The starting design was a helical minibinder of 86 residues, set against the sulfur carrier protein ThiS from Pseudomonadota. All structures and binding outcomes here were predicted by computation, and none was measured in an experiment.

Target sequence: MRIQVNGRPREVTATTLQALLRELGYDDQKVGTALNQEFVRDKDRDSTPLQEGDAVEIVTPRQGG

Starting binder: SRPELIEALMEYIEEGAESVRSPEDAEKFVEALKRLVGGDEELEAIADEALEEAKERAAGKSPEEFRKWFKILLLAYFEIPEMEEQ

Predicted structure:
């Protein structure tokens, strides 16, 4: 499916926000996430489905970017 | 405890950031947030960093866009140290 990650289009196979972080290599990094401009807690990522055209933001304080 | 403080701050942000409509409102909100932080310099710096990043990301955009970035960045930046303490 095609989504946006940090403003860039990406083709991904993940179907949840947590699976996306794993696919993109963030699974060992402490990050914040939002889906379609709504903050998603770490504990809720497994239960947050992705859909075609979703916009995902993955953020860290400036030092971890 | 610090994790409990961070949870309370995140709840405060969830409720209060919805009414922020300008960088000026956001500065006042950060001042109030820092009073709740109680002198924890890392958490104070994180609040300042989130505000500055929100201004950068929303530069030239609507007040609604600024509010959404401000809320996202505050919540994300406060969640990270909570995750690190687990």
């Amino acid at each position: 499916m095609r989504i946006q990650v940090n403003g860039r289009p990406r083709e991904v196979t993940a179907t949840t926000l947590q699976a996306l972080l794993r696919e993109l290599g963030y699974d060992d990094q402490k990050v914040g996430t939002a889906l379609n401009q709504e903050f998603v807690r770490d504990k809720d990522r497994d239960s947050t489905p992705l859909q075609e055209g979703d916009a995902v933001e993955i953020v860290t304080p400036r030092q971890g970017g | 405890s610090r994790p409990e403080l961070i949870e309370a701050l995140m709840e405060y942000i969830e409720e209060g950031a919805e009414s922020v409509r300008s960088p000026e409102d956001a500065e006042k909100f950060v001042e109030a947030l820092k009073r709740l932080v109680g002198g924890d310099e890392e958490l104070e710096a994180i609040a300042d960093e989130a505000l500055e990043e929100a201004k950068e990301r929303a530069a030239g955009k609507s007040p609604e866009e600024f509010r959404k970035w401000f809320k996202i960045l505050l919540l994300a930046y406060f969640e990270i140290p909570e995750m690190e303490e687990q």

The binder sat mainly on its fourth helix. Its Ile72, Leu73, Leu75, Ala76, Tyr77 and Ile80 covered a largely nonpolar patch of target strands and loops, including Gly32, Ala34, Phe39, Val59 and Pro61. Beside this patch, binder Glu7, Glu79 and Glu82 formed salt bridges with target Arg41, and Glu79 also reached target Arg45. From the third helix, binder Arg57 paired with target Glu57.

Each mutant was made by swapping binder residues in the incumbent, the best design so far, and was judged against it.

## Mutant 1: E56R+L75M+E79Q

Introducing E56R+L75M+E79Q brought a decline in predicted binding. Binder Gln79 hydrogen-bonded to the target backbone but, being neutral, gave up the salt bridges to target Arg41 and Arg45. Binder Met75 lay against target Phe39 as leucine had, and position 56 made no lasting contact. The missing charge was a plausible cause, though the bridge from binder Arg57 to target Glu57 also disappeared.

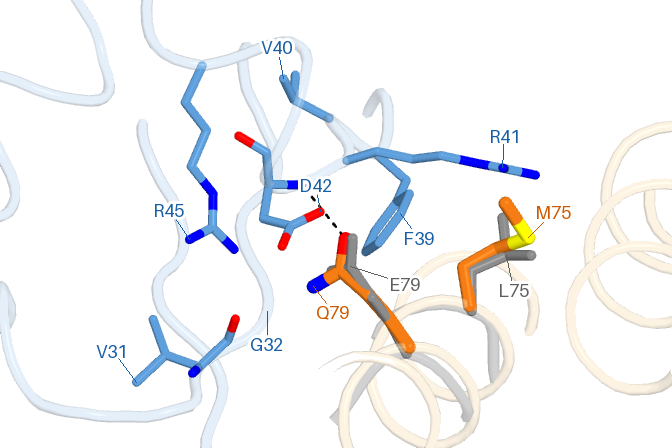
E79Q and L75M near target Phe39, Arg41 and Arg45, with old side chains in gray, new ones in orange and target residues in blue. Here and below, any dashes link polar atoms that lie close in one sampled model; the text goes by what most predictions agree on, which may be fewer bonds.

## Mutant 2: E7Q+Y77F+E82D

E7Q+Y77F+E82D left the binder's modelled hold on the target looser than the incumbent's. Neither the neutral Gln7 nor the shorter Asp82 of the binder kept its salt bridge to target Arg41. Binder Phe77 stayed in contact but lacked a hydroxyl to bond with the backbone of target Thr60. The costs of these losses could not be separated.

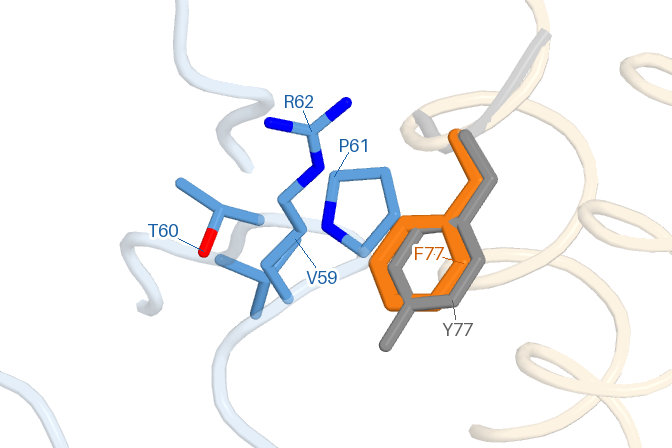
Y77F beside target Val59, Thr60 and Pro61.

## Mutant 3: R57L+E65D+Y77F

The computed outcome of R57L+E65D+Y77F was a greatly destabilized complex. Binder Leu57 could not pair with target Glu57, and Asp65 lost the binder's faint contact from that position to target Gln37. Binder Phe77 now rested only on target Pro61. The broken salt bridge may have mattered, but it was not tested alone.

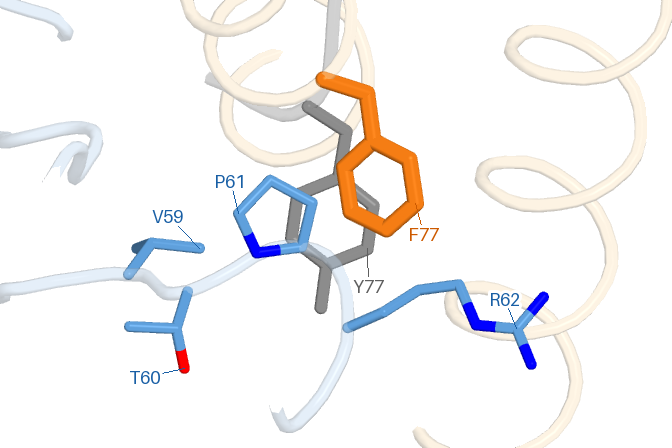
Y77F with target Thr60, Pro61 and Arg62.

## Mutant 4: Y77L

With Y77L, the predicted association with the target improved. Binder Tyr77 had leaned on target Thr60 and Pro61 and hydrogen-bonded to the Thr60 backbone, whereas leucine settled against target Val59. Binder Ala76 also reached that valine, and binder Glu84 met target Lys30. The hydrogen bond was therefore dispensable, perhaps because a smaller aliphatic side chain let the helix sit better on the nonpolar strand. This mutant became the incumbent.

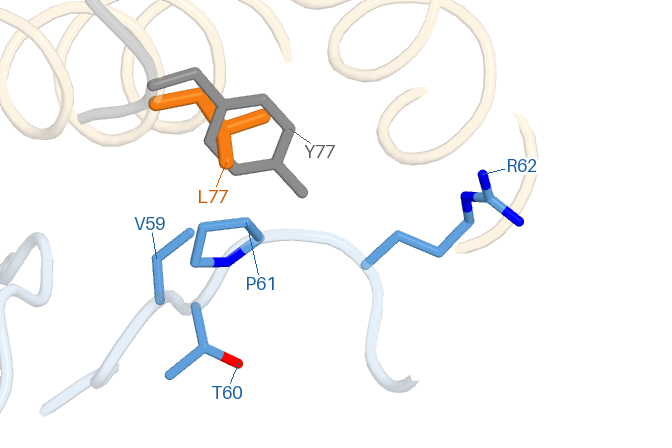
Y77L beside target Val59, Thr60 and Pro61.

## Mutant 5: E14D+I72P+I80K

Carrying E14D+I72P+I80K, the binder formed a far weaker predicted interaction than the incumbent. It could not be placed reliably, so its new contacts were unknown. Binder Ile72 had covered target Ala34 and Gln37, binder Ile80 had nestled among target Lys30, Val31 and Pro61, and binder Glu14 had only grazed target Phe39. Proline may have distorted the helix, and lysine may have put an unwelcome positive charge near target Lys30.

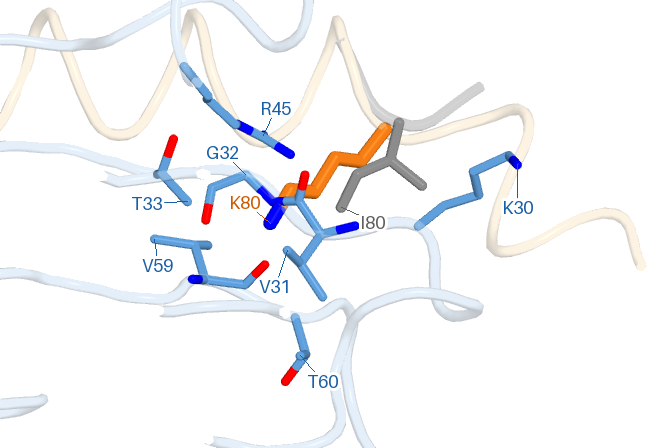
I80K, with the mutant laid onto the incumbent's pose, near target Lys30, Val31 and Gly32.

## Mutant 6: E79D

Introducing E79D produced a steep decline in predicted binding. Like the glutamate before it, binder Asp79 touched target Phe39 and Arg41, bonded to the Asp42 backbone and paired with Arg45. Only the packing against target Asp42 went missing, which hardly explained so large a drop. Possibly the shorter side chain reached its partners only with strain; either way, charge alone was not enough.

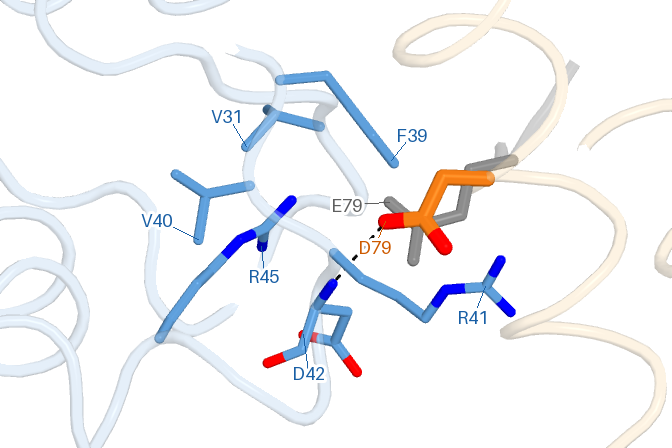
E79D among target Phe39, Arg41, Asp42 and Arg45.

## Mutant 7: E79I

E79I left the computed hold on the target looser. Binder Ile79 still fitted against target Phe39, Arg41 and Asp42, but a hydrocarbon side chain could supply neither the backbone hydrogen bond nor the bridge to target Arg45. Binder Met10 and Ile72 also lost some packing. Filling the space apparently did not replace glutamate's polar bonds.

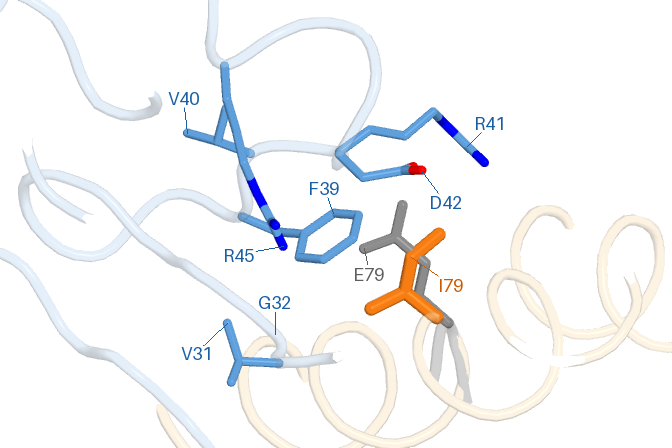
E79I facing target Phe39, Arg41, Asp42 and Arg45.

## Mutant 8: E79Q+I80V+E84K

The predicted outcome of E79Q+I80V+E84K was a less stable complex. Binder Gln79 kept the bond to the target Asp42 backbone but lost the bridge to Arg45. Binder Val80 retained isoleucine's neighbours, while Lys84 brought a positive charge from the binder up against target Lys30. Packing shifted too, with binder Leu73 and Ala76 leaving target Val59. Poorer charge matching was a reasonable explanation for the combined result.

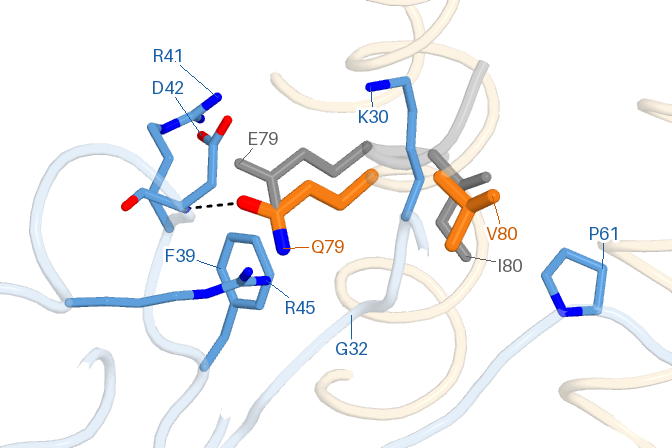
E79Q and I80V near target Lys30, Asp42, Arg45 and Pro61.

## Mutant 9: L73E+E79Q+E82V

With L73E+E79Q+E82V, the modelled association deteriorated sharply. Binder Glu73 only brushed target Val59, a nonpolar partner better suited to leucine. Binder Gln79 again lacked the bridge to target Arg45, and binder Val82 lost a marginal contact with target Arg41. Binder Arg57 and Trp69 also parted from target Glu57, perhaps because the new carboxylate at position 73 disturbed that acidic neighbourhood.

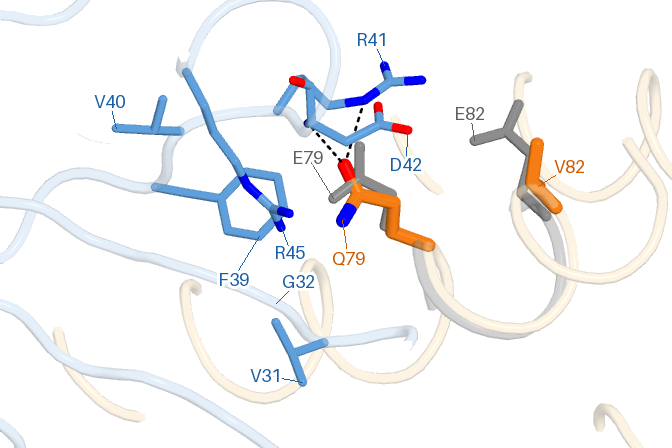
E79Q and E82V near target Arg41, Asp42 and Arg45.

## Mutant 10: M10I

Carrying M10I, the binder was predicted to interact more weakly than the incumbent. From the first helix, binder Met10 had stretched to target Phe39 and Arg41, but isoleucine merely skimmed the arginine. Methionine's long, flexible chain probably spanned a gap that the shorter, branched one could not.

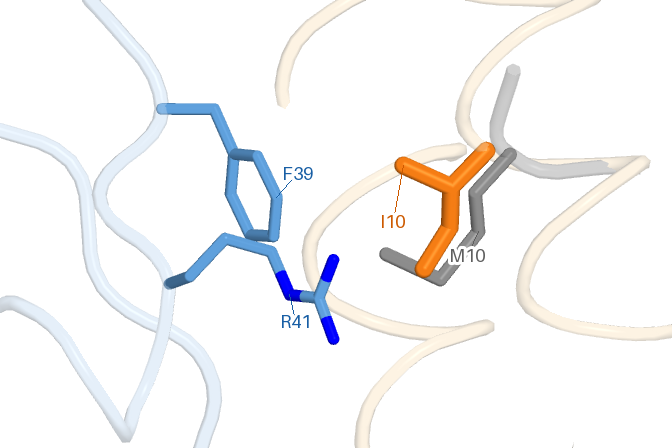
M10I opposite target Phe39 and Arg41.

## Mutant 11: L75V

Introducing L75V lowered predicted binding. Binder Val75 still met target Phe39, but binder Ile72 came away from target Ala34. Valine is shorter than leucine and less comfortable in a helix, so thinner coverage of the ring or a small helix shift could have been responsible.

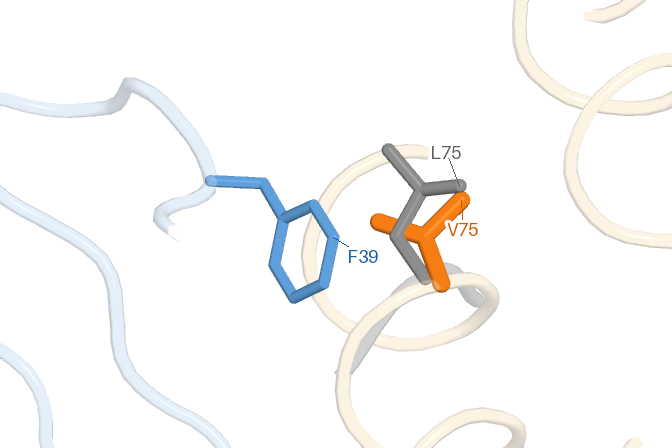
L75V next to target Phe39.

## Mutant 12: E56R

E56R left the predicted hold about as it was. Binder Glu56 had no persistent partner on the target. The arginine came near the similarly charged target Arg62 at no evident cost, perhaps because both flexible side chains had room to move. The incumbent stayed, with Y77L as its only swap.

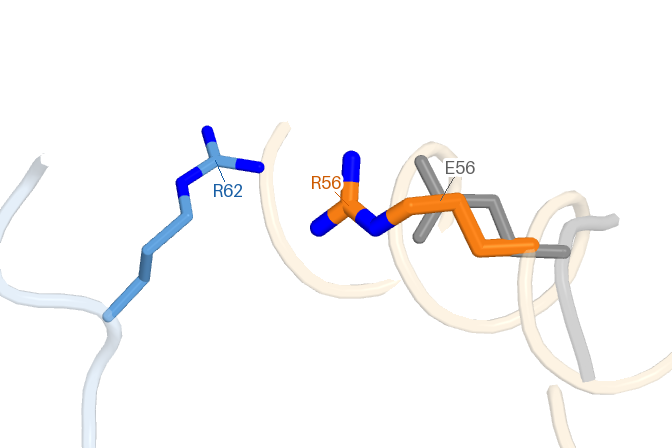
E56R near target Arg62.

## Mutant 13: I72R+E79W+I80H

The outcome of I72R+E79W+I80H was a severely destabilized complex in the prediction. No trustworthy binding arrangement emerged, leaving only the old contacts to reason from. The swaps replaced the binder's isoleucines over target Ala34 and Val31 with larger, more polar residues, and put a bulky ring where binder Glu79 had paired with target Arg45. Any of these could have spoiled the fit.

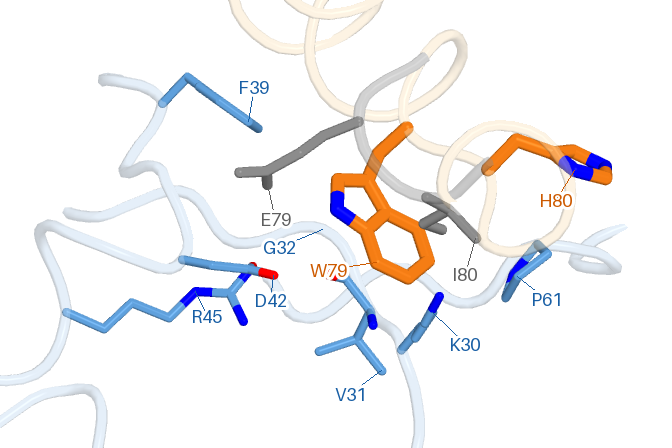
E79W and I80H with target Lys30, Phe39, Arg45 and Pro61.

## Mutant 14: E49K

With E49K, the computed association deteriorated. In the incumbent, binder Glu49 on the third helix had hydrogen-bonded to the backbone of target Arg62. Lysine made only glancing contact with target Pro61 and Gln63. Its charged amine cannot accept a hydrogen bond as a carboxylate does, which likely explained the loss.

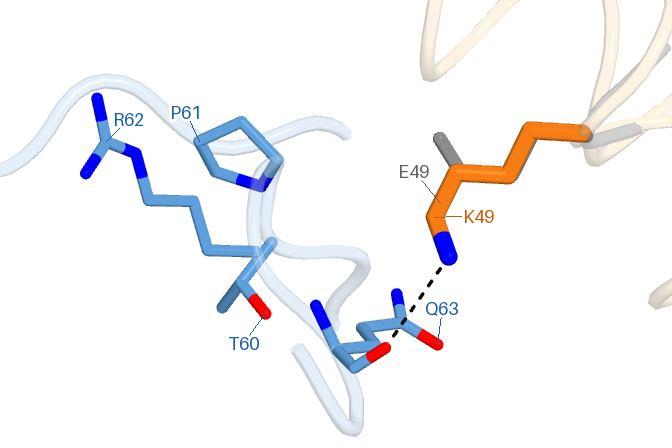
E49K beside target Pro61, Arg62 and Gln63.

## Mutant 15: E56R+L73Y+M83L

Carrying E56R+L73Y+M83L, the binder formed a stronger predicted interaction than the incumbent. Binder Tyr73 preserved the contact with target Val59 and added a hydrogen bond to target Glu57. Binder Leu83 lay against target Lys30 and Asp42 as methionine had, and binder Arg56 found no regular partner.

Tyrosine was an appealing explanation, since it offers a nonpolar ring and a hydrogen-bond donor, both missing from the glutamate tried there earlier. Its effect was not isolated, however. All three swaps joined Y77L in the new incumbent.

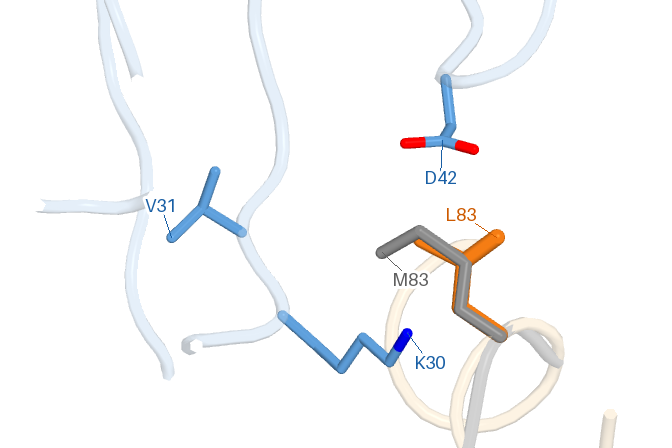
M83L beside target Lys30, Val31 and Asp42.

## Mutant 16: K68P

Introducing K68P led to a decline in modelled binding. Binder Pro68 made fuller contact with target Gln37 than lysine had, yet binder Glu65 lost its hydrogen bond to that same glutamine. Proline lacks the backbone amide hydrogen that a helix uses, so it may have bent this stretch out of position.

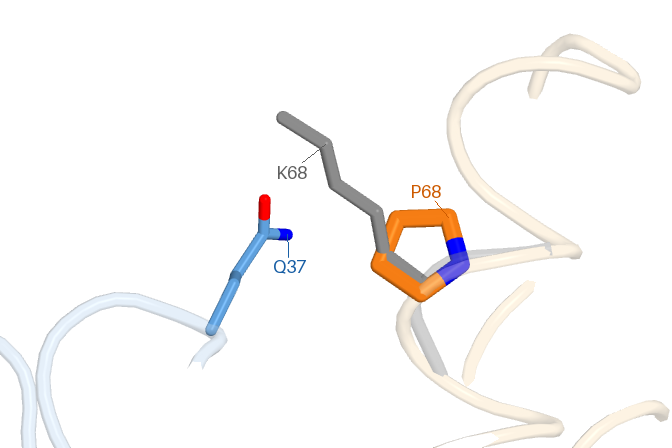
K68P next to target Gln37.

## Mutant 17: E49M+W69Q+A76S

E49M+W69Q+A76S left the predicted hold far looser. Binder Met49 traded the bond to the target Arg62 backbone for contact with Gln63, and binder Gln69 scarcely reached target Glu57, which tryptophan had covered. Binder Ser76 kept target Val59 but lost Gly32 and Phe39, a snug nonpolar site where a hydroxyl may have fitted poorly. Binder Tyr73 also lost its hydrogen bond, and binder Leu77 slipped off target Val59. No single swap could be blamed.

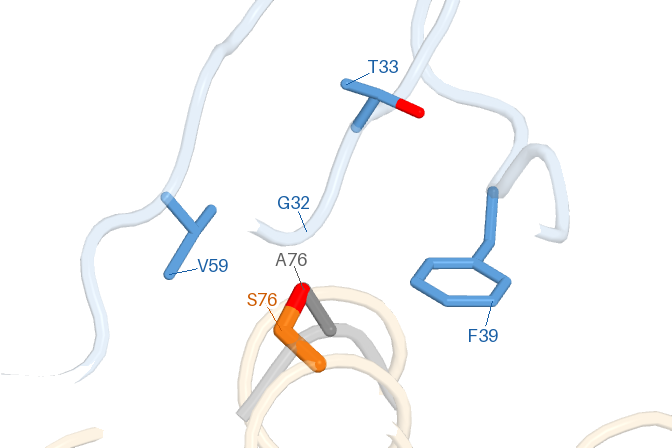
A76S among target Gly32, Thr33, Phe39 and Val59.

## The resulting design

The best design overall was mutant 15, carrying E56R+L73Y+Y77L+M83L relative to the start. It was predicted to bind far better than the starting design, with a confidently modelled interface.

Final binder: SRPELIEALMEYIEEGAESVRSPEDAEKFVEALKRLVGGDEELEAIADEALEEAKRRAAGKSPEEFRKWFKIYLLALFEIPELEEQ

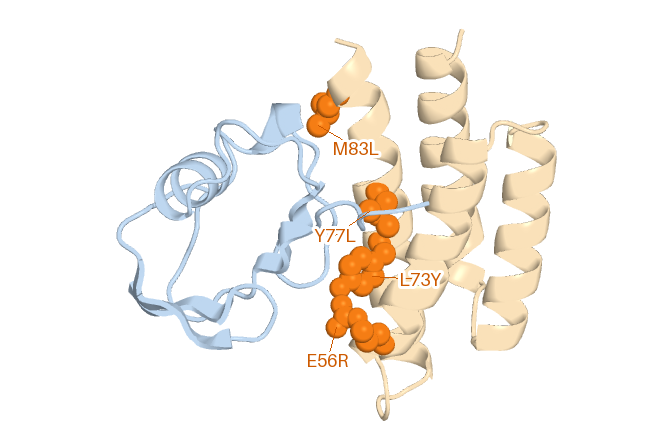
The whole final complex, with the target in pale blue, the binder in pale orange and the side chains changed by E56R+L73Y+Y77L+M83L as orange spheres.

The predictions favored an unbroken helix presenting a nonpolar face to target Gly32, Ala34, Phe39, Val59 and Pro61. On the binder, that meant isoleucine at 72 and 80, a small alanine at 76, and leucine at 75 and 77, supported by the long Met10. Single swaps backed the choices at 10, 75 and 77, while the evidence for the others came from combinations, as it did for Leu83.

Around that face, the predictions favored polar partners with enough reach. Binder Glu79 served target Arg45 and the Asp42 backbone, binder Glu49 bonded to the target Arg62 backbone, and binder Glu7 and Glu82 paired with target Arg41. Target Glu57 was best met by the binder's positive Arg57, broad Trp69 and hydrogen-bonding Tyr73. The changes to avoid, by these predictions, were proline in the contact helix, charge on the nonpolar face, shorter side chains at binder positions 10, 75 and 79, and removal of the carboxylates at 49 and 79.